A leucine juts from a helix of the target, a GIY-YIG nuclease family protein from Chitinophagaceae, offering a greasy knob for a binder to close around. Isoleucines and an alanine extend this hydrophobic patch, with lysines nearby and tyrosines on the strands beyond.

The target sequence: MTYSVYIVSNFGRTVFYIGVTNDLIRRVREHRKGESKFTSDYKCKFLVYYEDFSDILKAIAREKLLKSWKREWKIAMIRKVNPGLEDLGKGWE

The starting design, a 93-residue minibinder: SENEEMLKEMAEEAKKDPDFQEIKKENPEIFEGSSSERIKFLKIAALLMIRDSKKDGKDPEKIEKFKEEFTEAAKDENVTEEELLNIIRKELQ

Computed backbone of the complex, before any changes:
């Protein structure tokens, strides 16, 4: 079983939401459709980062630690693998 | 290992978080059961999930249902890691 820690952001990349899921594609589709209150309210539709784990506890720990980071630290981490902060979920509609 | 260090880091950040400490104080029975290291980390993770569900504005009745289910299982001195993991998995779906 694979668990994904992921980050979705708004168009302007000013708001970042971190989550964990066992089905990344379904979860990204849900965010695009506005089916989550927080990400709908802040229009966080664009997947800018993900990493996979086999251990759910480690995935949750990673998620909670990332939530504690300053925004600029998260951006620096994302840019190492996604320099343009591009939507990695493009085409998953 | 790096993964064990991440779990310890999650626990240290939780100790510093006033919202986590308030939830822990309100639900002391979660820590009454017997605990391996991974069960201790699962208990911390569950309280952090409750904290974040409240911050995210999730349905209070659903938050309370998760808390009650996890608490009832966790206070059993014979609880297994897998029993607690199943409760957490259901919450992530």
């Amino acid at each position: 079983m694979t668990y994904s820690v992921y980050i979705v952001s708004n168009f302007g990349r000013t708001v970042f939401y971190i989550g964990v899921t066992n089905d990344l594609i379904r979860r990204v589709r849900e965010h695009r459709k506005g089916e989550s209150k927080f990400t709908s309210d802040y229009k966080c539709k664009f997947l800018v980062y993900y990493e996979d784990f086999s251990d759910i506890l480690k995935a949750i720990a990673r998620e909670k630690l990332l939530k504690s980071w300053k925004r600029e630290w998260k951006i620096a981490m994302i840019r190492k693998v996604n320099p343009g902060l591009e939507d990695l979920g493009k085409g998953w509609e | 290992s790096e993964n064990e260090e991440m779990l310890k880091e999650m626990a240290e950040e939780a100790k510093k978080d006033p919202d986590f400490q308030e939830i822990k104080k309100e639900n002391p029975e979660i820590f009454e059961g017997s605990s391996s290291e991974r069960i201790k980390f699962l208990k911390i993770a569950a309280l952090l999930m409750i904290r974040d569900s409240k911050k995210d504005g999730k349905d209070p009745e659903k938050i309370e249902k998760f808390k009650e289910e996890f608490t009832e299982a966790a206070k059993d001195e014979n609880v297994t890691e897998e029993e607690l993991l199943n409760i957490i998995r259901k919450e992530l779906q």

Every structure here comes from a model, and every effect on binding is predicted by scoring those structures rather than measured.

The leucine is target L57, and at the start binder L7, R38, F41 and L42 surround it. The binder's helix 1 runs along target K58, A61, R62 and L65. On helix 3, binder D52 forms salt bridges with target K64 and K67, and binder D56 hydrogen-bonds to target Y17. Helix 5 reaches target Y3, V20, R27 and I56. Each candidate is made by substituting binder residues in the best design so far, called the reference, and is compared with it.

## N3L

What happens when N3, near the start of binder helix 1, becomes leucine? Predicted binding is improved. The asparagine rests only against target K58, while the leucine reaches target L57 too, plausibly because a nonpolar side chain suits that patch.

Elsewhere, binder E2 gains a salt bridge to target K58, and binder M10 and L85 settle against target K64 and L57, respectively. Binder R38 and F41 ease away from target L57, and R38 loses its salt bridge to target D55. N3L is carried forward in the new reference.

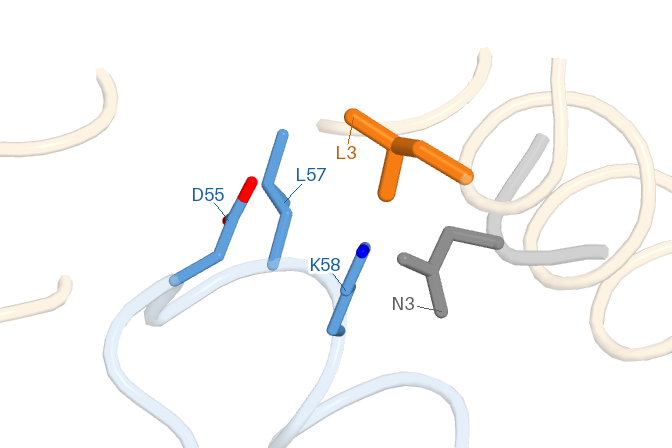
N3L beside target D55, L57 and K58, with the old side chain in gray, the new one in orange and target residues in blue. Here and below, any dashes link polar atoms that lie close in one sampled model; some don't hold up in repeat predictions, and the text doesn't count them.

## E9D, L85F and Q93R

How do E9D, L85F and Q93R fare together? Computed binding goes down sharply. The shorter aspartate in helix 1 loses touch with target L65, and the phenylalanine in helix 5 lies against target I56 instead of L57. At the binder's tip, R93 gains a backbone hydrogen bond with target R27. The lost packing may outweigh that gain, but no single substitution can be blamed.

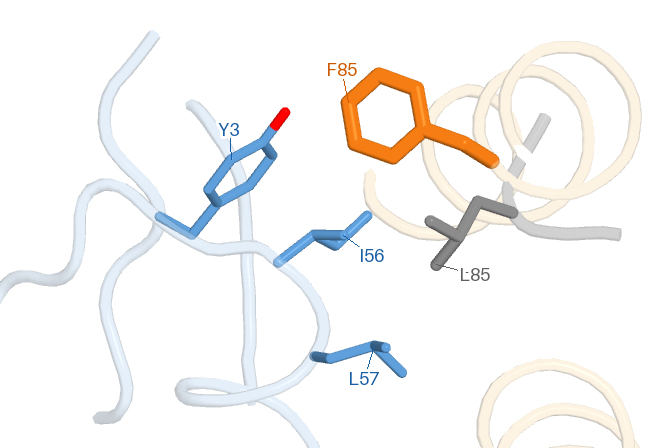
L85F with target Y3, I56 and L57.

## E13R, L42Q and A45G

What about E13R in helix 1, with L42Q and A45G in helix 3? This candidate is expected to be a much weaker binder. Where the glutamate simply leans on target S68, the arginine hydrogen-bonds to it and reaches target L65. However, the glutamine puts a polar amide against target L57, and the glycine gives up a faint contact with target I60. Both could be costly, especially as glycine tends to loosen helices.

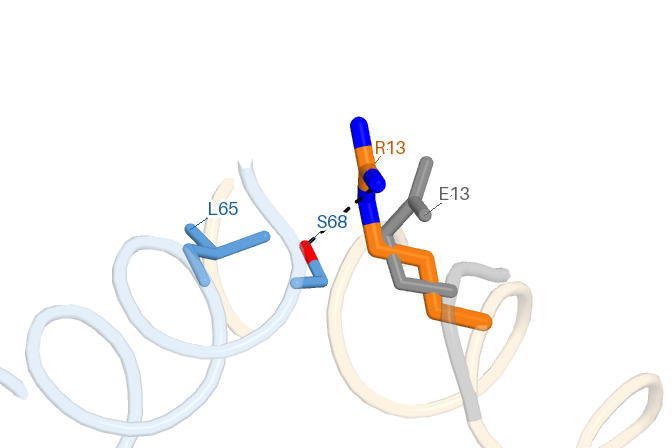
E13R beside target L65 and S68.

## E9Q, D56S and R89A

What follows when E9Q, D56S and R89A remove three charges? Predicted affinity falls steeply. Binder Q9 still meets target L65, but the serine loses the aspartate's hydrogen bond and packing with target Y17. The alanine in helix 5 only grazes target I56, which the arginine rests against. The two shortened side chains are the likelier causes.

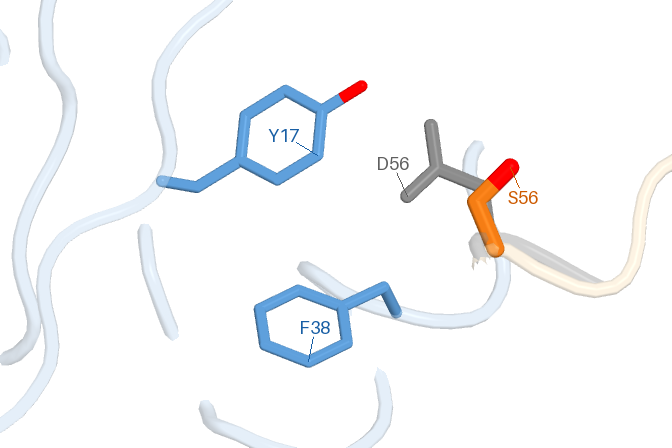
D56S with target Y17 and F38.

## E9A

Does E9A in helix 1 make a difference? Predicted binding is essentially unchanged. Alanine sits against target L65 as the glutamate does, suggesting that this contact needs only the carbon near the backbone and gains little from the charge. The reference keeps E9.

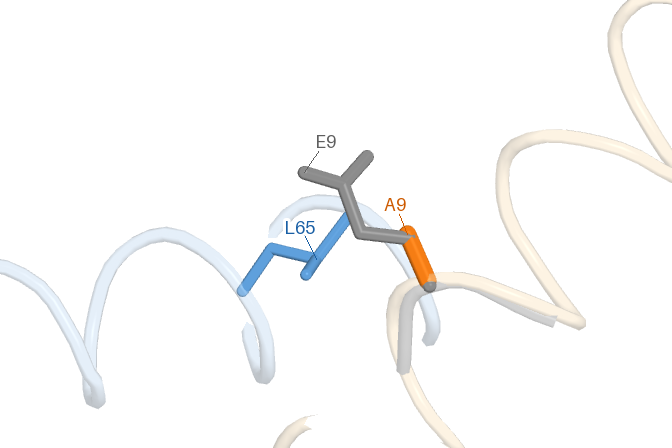
E9A next to target L65.

## M10E, A45V and Q93Y

How does the interface respond to M10E, A45V and Q93Y? Computed binding drops a long way, and the binder shifts on the target. The terminal tyrosine finds target V20 and I60, while the valine only brushes target L57 and I60. In helix 1, the glutamate loses the methionine's packing against target A61 and K64, and binder E2, L3 and M6 lose contacts too. A charge may be unwelcome opposite the small, nonpolar A61.

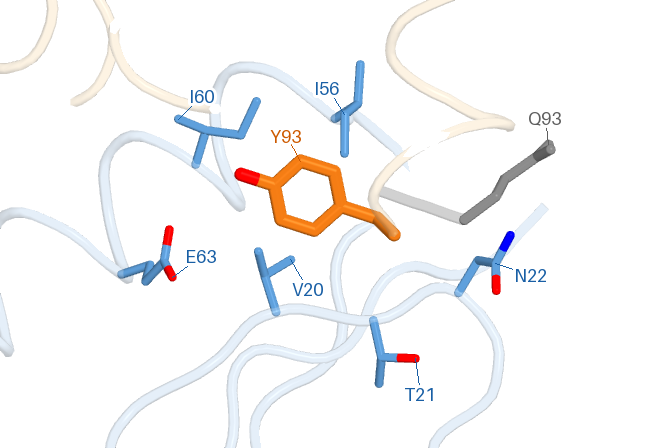
Q93Y among target V20, T21, N22, I56, I60 and E63.

## L3N, M10L and A45I

What if L3N restores the original asparagine alongside M10L and A45I? The candidate is inferior by the score. Binder L10 keeps the methionine's partners and adds target L65, and binder I45 fits against target L57 and I60. But position 3 lets go of target L57, and the salt bridge from binder E2 to target K58 disappears. Undoing N3L may account for the decline, leaving the value of the other two substitutions open.

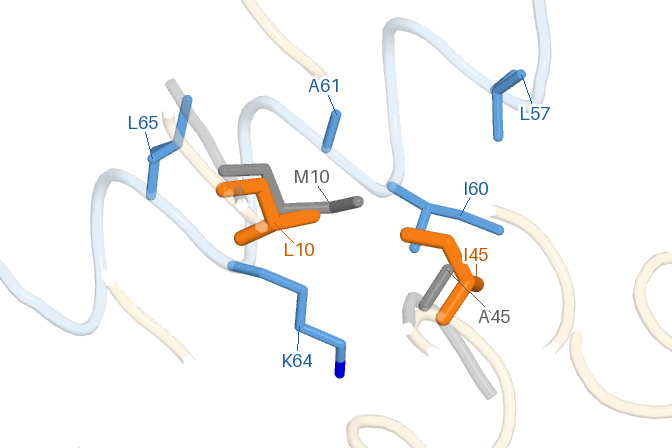
M10L and A45I facing target L57, I60, A61, K64 and L65.

## E2L, D56Y and R89L

Where do E2L, D56Y and R89L, each on a different helix, take the design? Predicted binding is greatly reduced, and the binder cannot be placed reliably. The original residues supply a salt bridge to target K58, a hydrogen bond to target Y17 and packing against target I56. Without a trustworthy structure, what their replacements do is unknown.

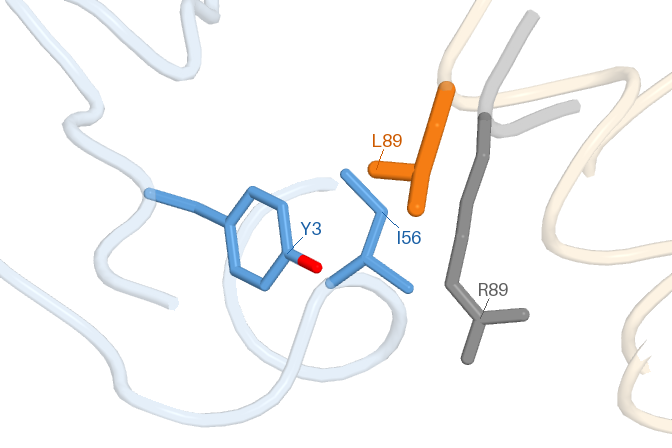
R89L near target Y3 and I56.

## R38E, M49I and D56F

What comes of changing helix 3 with R38E, M49I and D56F? Predicted affinity falls far below that of the reference, again with no dependable placement. Binder R38 and M49 only skim the target in the reference, whereas D56 hydrogen-bonds to target Y17. Phenylalanine cannot make that bond, so it is a suspect, though the other substitutions may contribute.

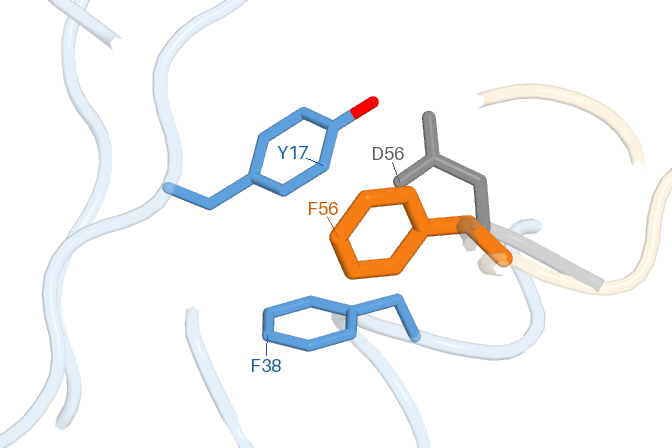
D56F, laid onto the reference pose, with target Y17 and F38.

## D56M

And what does D56M do by itself? Computed binding goes down. The methionine lies against target Y17 and F38, adding a nonpolar partner but giving up the hydrogen bond to the tyrosine. Since nothing else is substituted, this suggests that the carboxylate is worth more here than the extra packing.

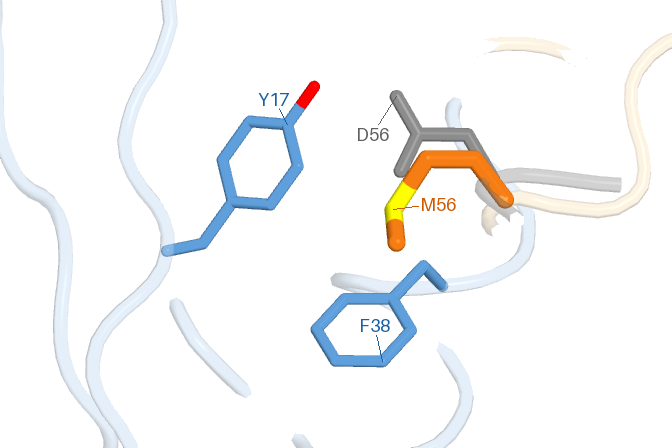
D56M alongside target Y17 and F38.

## E13N, K55M and D56V

How does D56V perform in the company of E13N and K55M? The combination is far inferior by the score. The valine meets target F38 instead of bonding to target Y17, and the neighboring methionine finds no steady partner. In helix 1, the asparagine makes only glancing contact with target L65 and S68. Losing the tyrosine bond is again a plausible part of the cost.

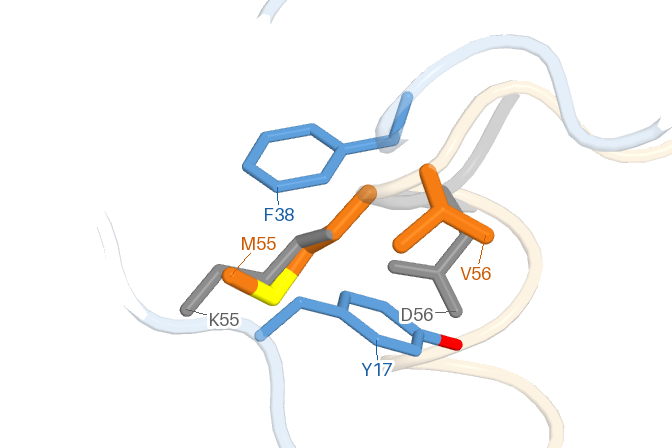
D56V and K55M with target Y17 and F38.

## D52E

Does it matter if D52E lengthens an acid on helix 3 by one carbon? Predicted binding is severely reduced, and no reliable bound arrangement emerges. The aspartate bridges target K64 and K67 while sitting close to the like charge of target E63. Glutamate keeps the charge, so the problem is probably one of reach or geometry.

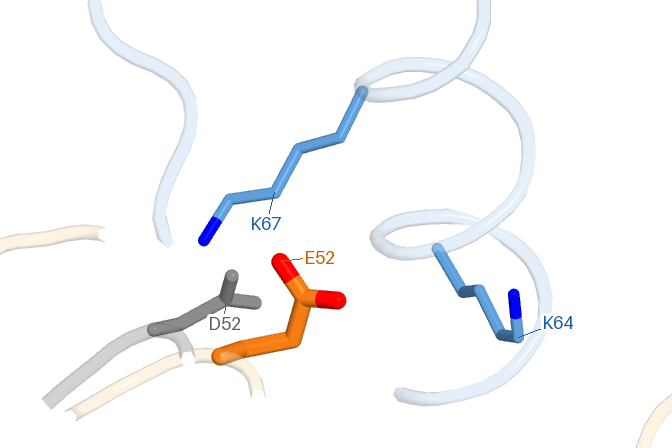
D52E beside target K64 and K67.

## M49F

What does an aromatic ring bring to helix 3 through M49F? Computed binding goes down substantially. Like the methionine, the phenylalanine only grazes target K64, so the local contacts do not explain the result. Farther away, binder E13 and R89 lose their packing against target S68 and I56, respectively, hinting that the ring disturbs how the helices sit.

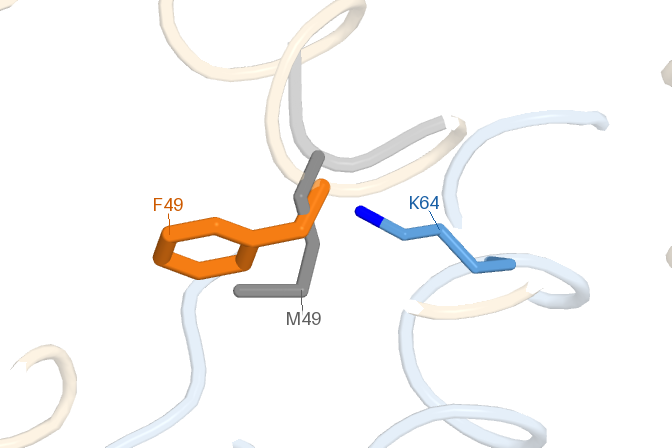
M49F near target K64.

## L7Q

How much changes with L7Q in helix 1? The candidate is expected to bind much more weakly. The leucine lightly touches target L57 and A61, and the glutamine still brushes L57, a difference too small to explain the outcome. Perhaps a polar group is costly beside this hydrophobic patch, or the leucine supports the binder's own fold.

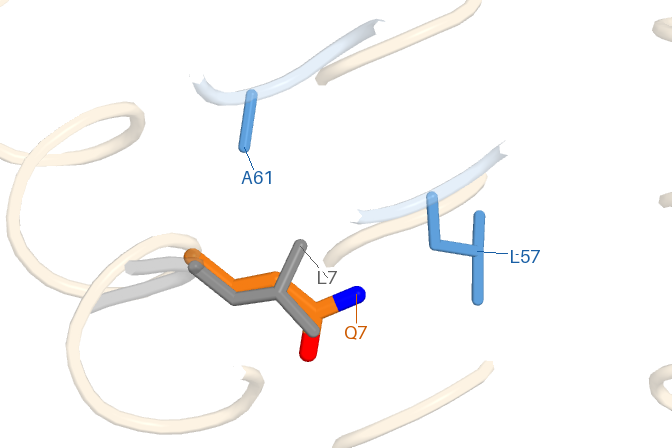
L7Q with target L57 and A61.

## E13S, L42Y and L92D

What is the effect of combining E13S, L42Y and L92D? Predicted affinity plunges, leaving the binder's position uncertain. In the reference, binder E13 meets target S68, binder L42 meets target L57, and binder L92 on helix 5 nestles among target V20, I56 and I60. An aspartate would be poorly suited to those nonpolar surroundings and a tyrosine might crowd L57, but their effects cannot be separated.

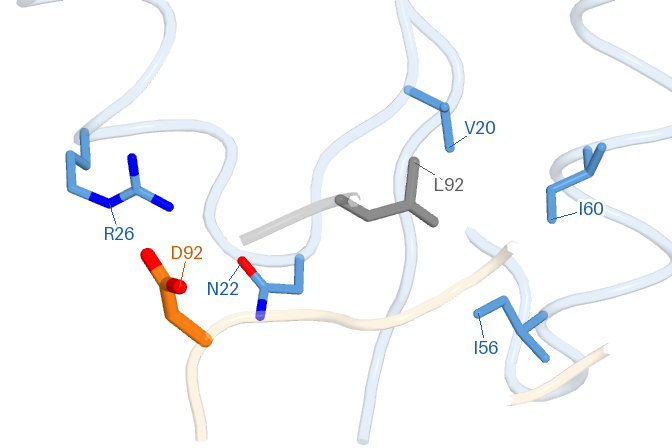
L92D, laid onto the reference pose, among target V20, N22, R26, I56 and I60.

## D52S, D56Y and G57A

What happens when D52S, D56Y and G57A remodel the end of helix 3 and the following loop? Computed binding drops heavily, and the model settles on no convincing complex. The substitutions remove both the acid that pairs with target K64 and K67 and the one that bonds to target Y17. That seems a likelier cause than replacing the glycine, which scarcely reaches target K37, though it may help the loop turn.

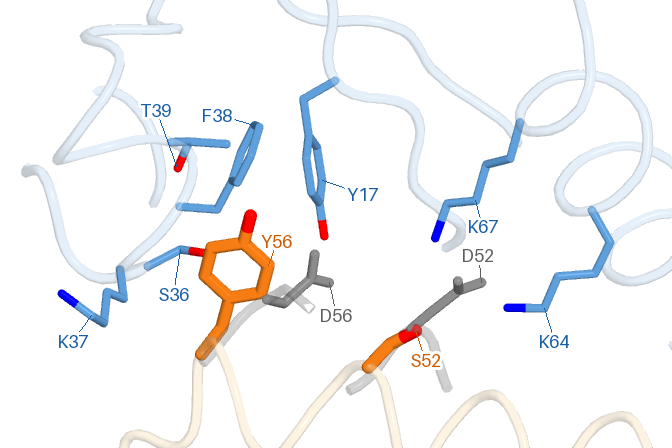
D56Y and D52S, laid onto the reference pose, with target residues including Y17, F38, K64 and K67.

## E2Y

How does the start of helix 1 take to E2Y? Predicted binding is markedly reduced. The glutamate forms a salt bridge with target K58, whereas the tyrosine makes no lasting contact with the target. A polar partner for this lysine appears to matter, even so near the end of the chain.

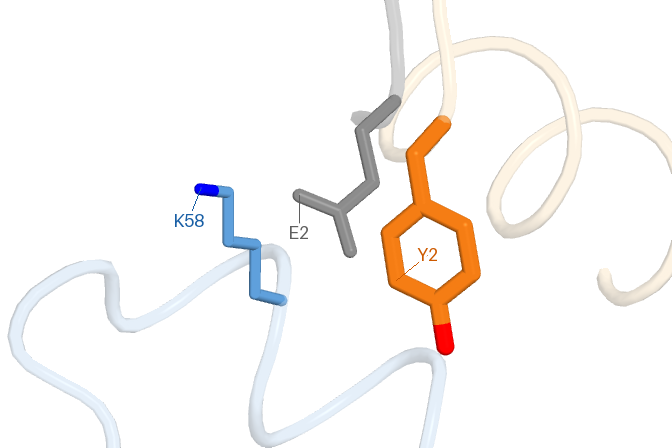
E2Y next to target K58.

## E2Q, L42I and D56E

What do the conservative substitutions E2Q, L42I and D56E add up to? Predicted affinity rises. The glutamine swaps the salt bridge to target K58 for a hydrogen bond, and the isoleucine stays against target L57. The longer glutamate at binder position 56 keeps the hydrogen bond and packing with target Y17 while adding a salt bridge to target K67.

Binder R38 also returns to target L57, binder L85 reaches target I56, and binder L92 regains a backbone hydrogen bond with target R27, although binder E13 leaves target S68. The new salt bridge is an appealing explanation, but none of these substitutions is tested alone. All three join N3L in the new reference.

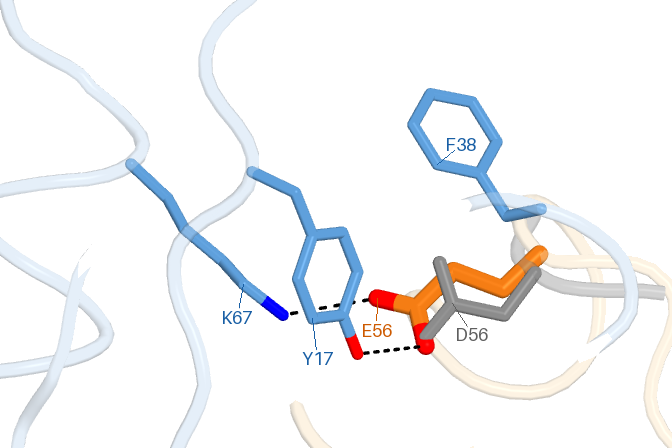
D56E with target Y17, F38 and K67.

## D52E alongside E56

How does D52E behave now that binder position 56 is also glutamate? Computed binding goes down sharply. This time binder E52 is seen to keep the salt bridges to target K64 and K67, but it also comes close to the negative target E63. Binder Q2, R38 and L92 lose their links to target K58, L57 and R27, respectively. Repulsion may contribute, though aspartate sits near E63 in the previous reference too, so the extra length may simply strain the wider fit. D52 stays.

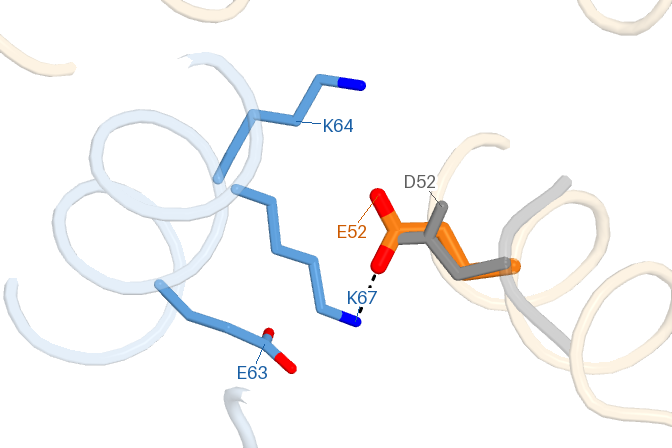
D52E among target E63, K64 and K67.

## What this target wants

The best design carries E2Q, N3L, L42I and D56E. It is expected to be a stronger binder than the starting design, and its interface is predicted with confidence.

Its sequence: SQLEEMLKEMAEEAKKDPDFQEIKKENPEIFEGSSSERIKFIKIAALLMIRDSKKEGKDPEKIEKFKEEFTEAAKDENVTEEELLNIIRKELQ

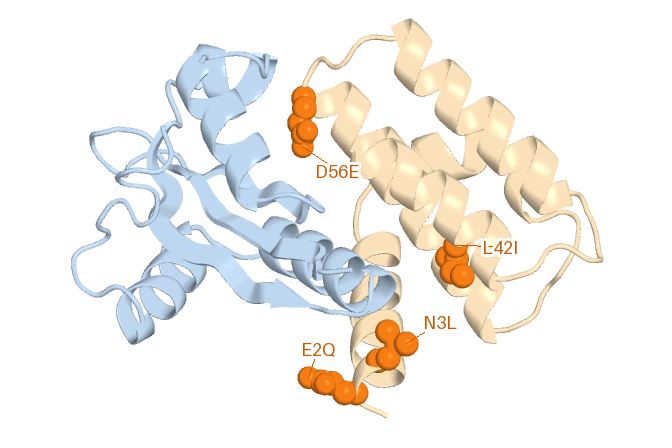
The whole final complex, with the target in pale blue, the binder in pale orange and the side chains that differ from the start as orange spheres.

The predictions favor a nonpolar cover over the center of the site. Binder L3, L7, I42 and L85, joined by the long side chain of R38, enclose target L57. Binder M6 and M10 lie over target A61, and binder L92 covers target V20 and I56. Leucine is preferred to an amide at positions 3 and 7, while position 9 can meet target L65 about equally well with glutamate or alanine.

Around that center, the predictions favor polar partners of suitable length: glutamine or glutamate at binder position 2 for target K58, aspartate at 52 for target K64 and K67, and an acid at 56 for target Y17, with glutamate also reaching K67. Binder R89 completes the rim, bonding to target Y3 and resting on target I56.

The clearest things to avoid in the binder, each lowering predicted binding on its own, are tyrosine at 2, glutamine at 7, phenylalanine at 49, glutamate at 52 and methionine at 56. Combined substitutions also argue, less directly, against polar or charged residues at 10, 42 and 92, and against any side chain at 56 that gives up the hydrogen bond to target Y17.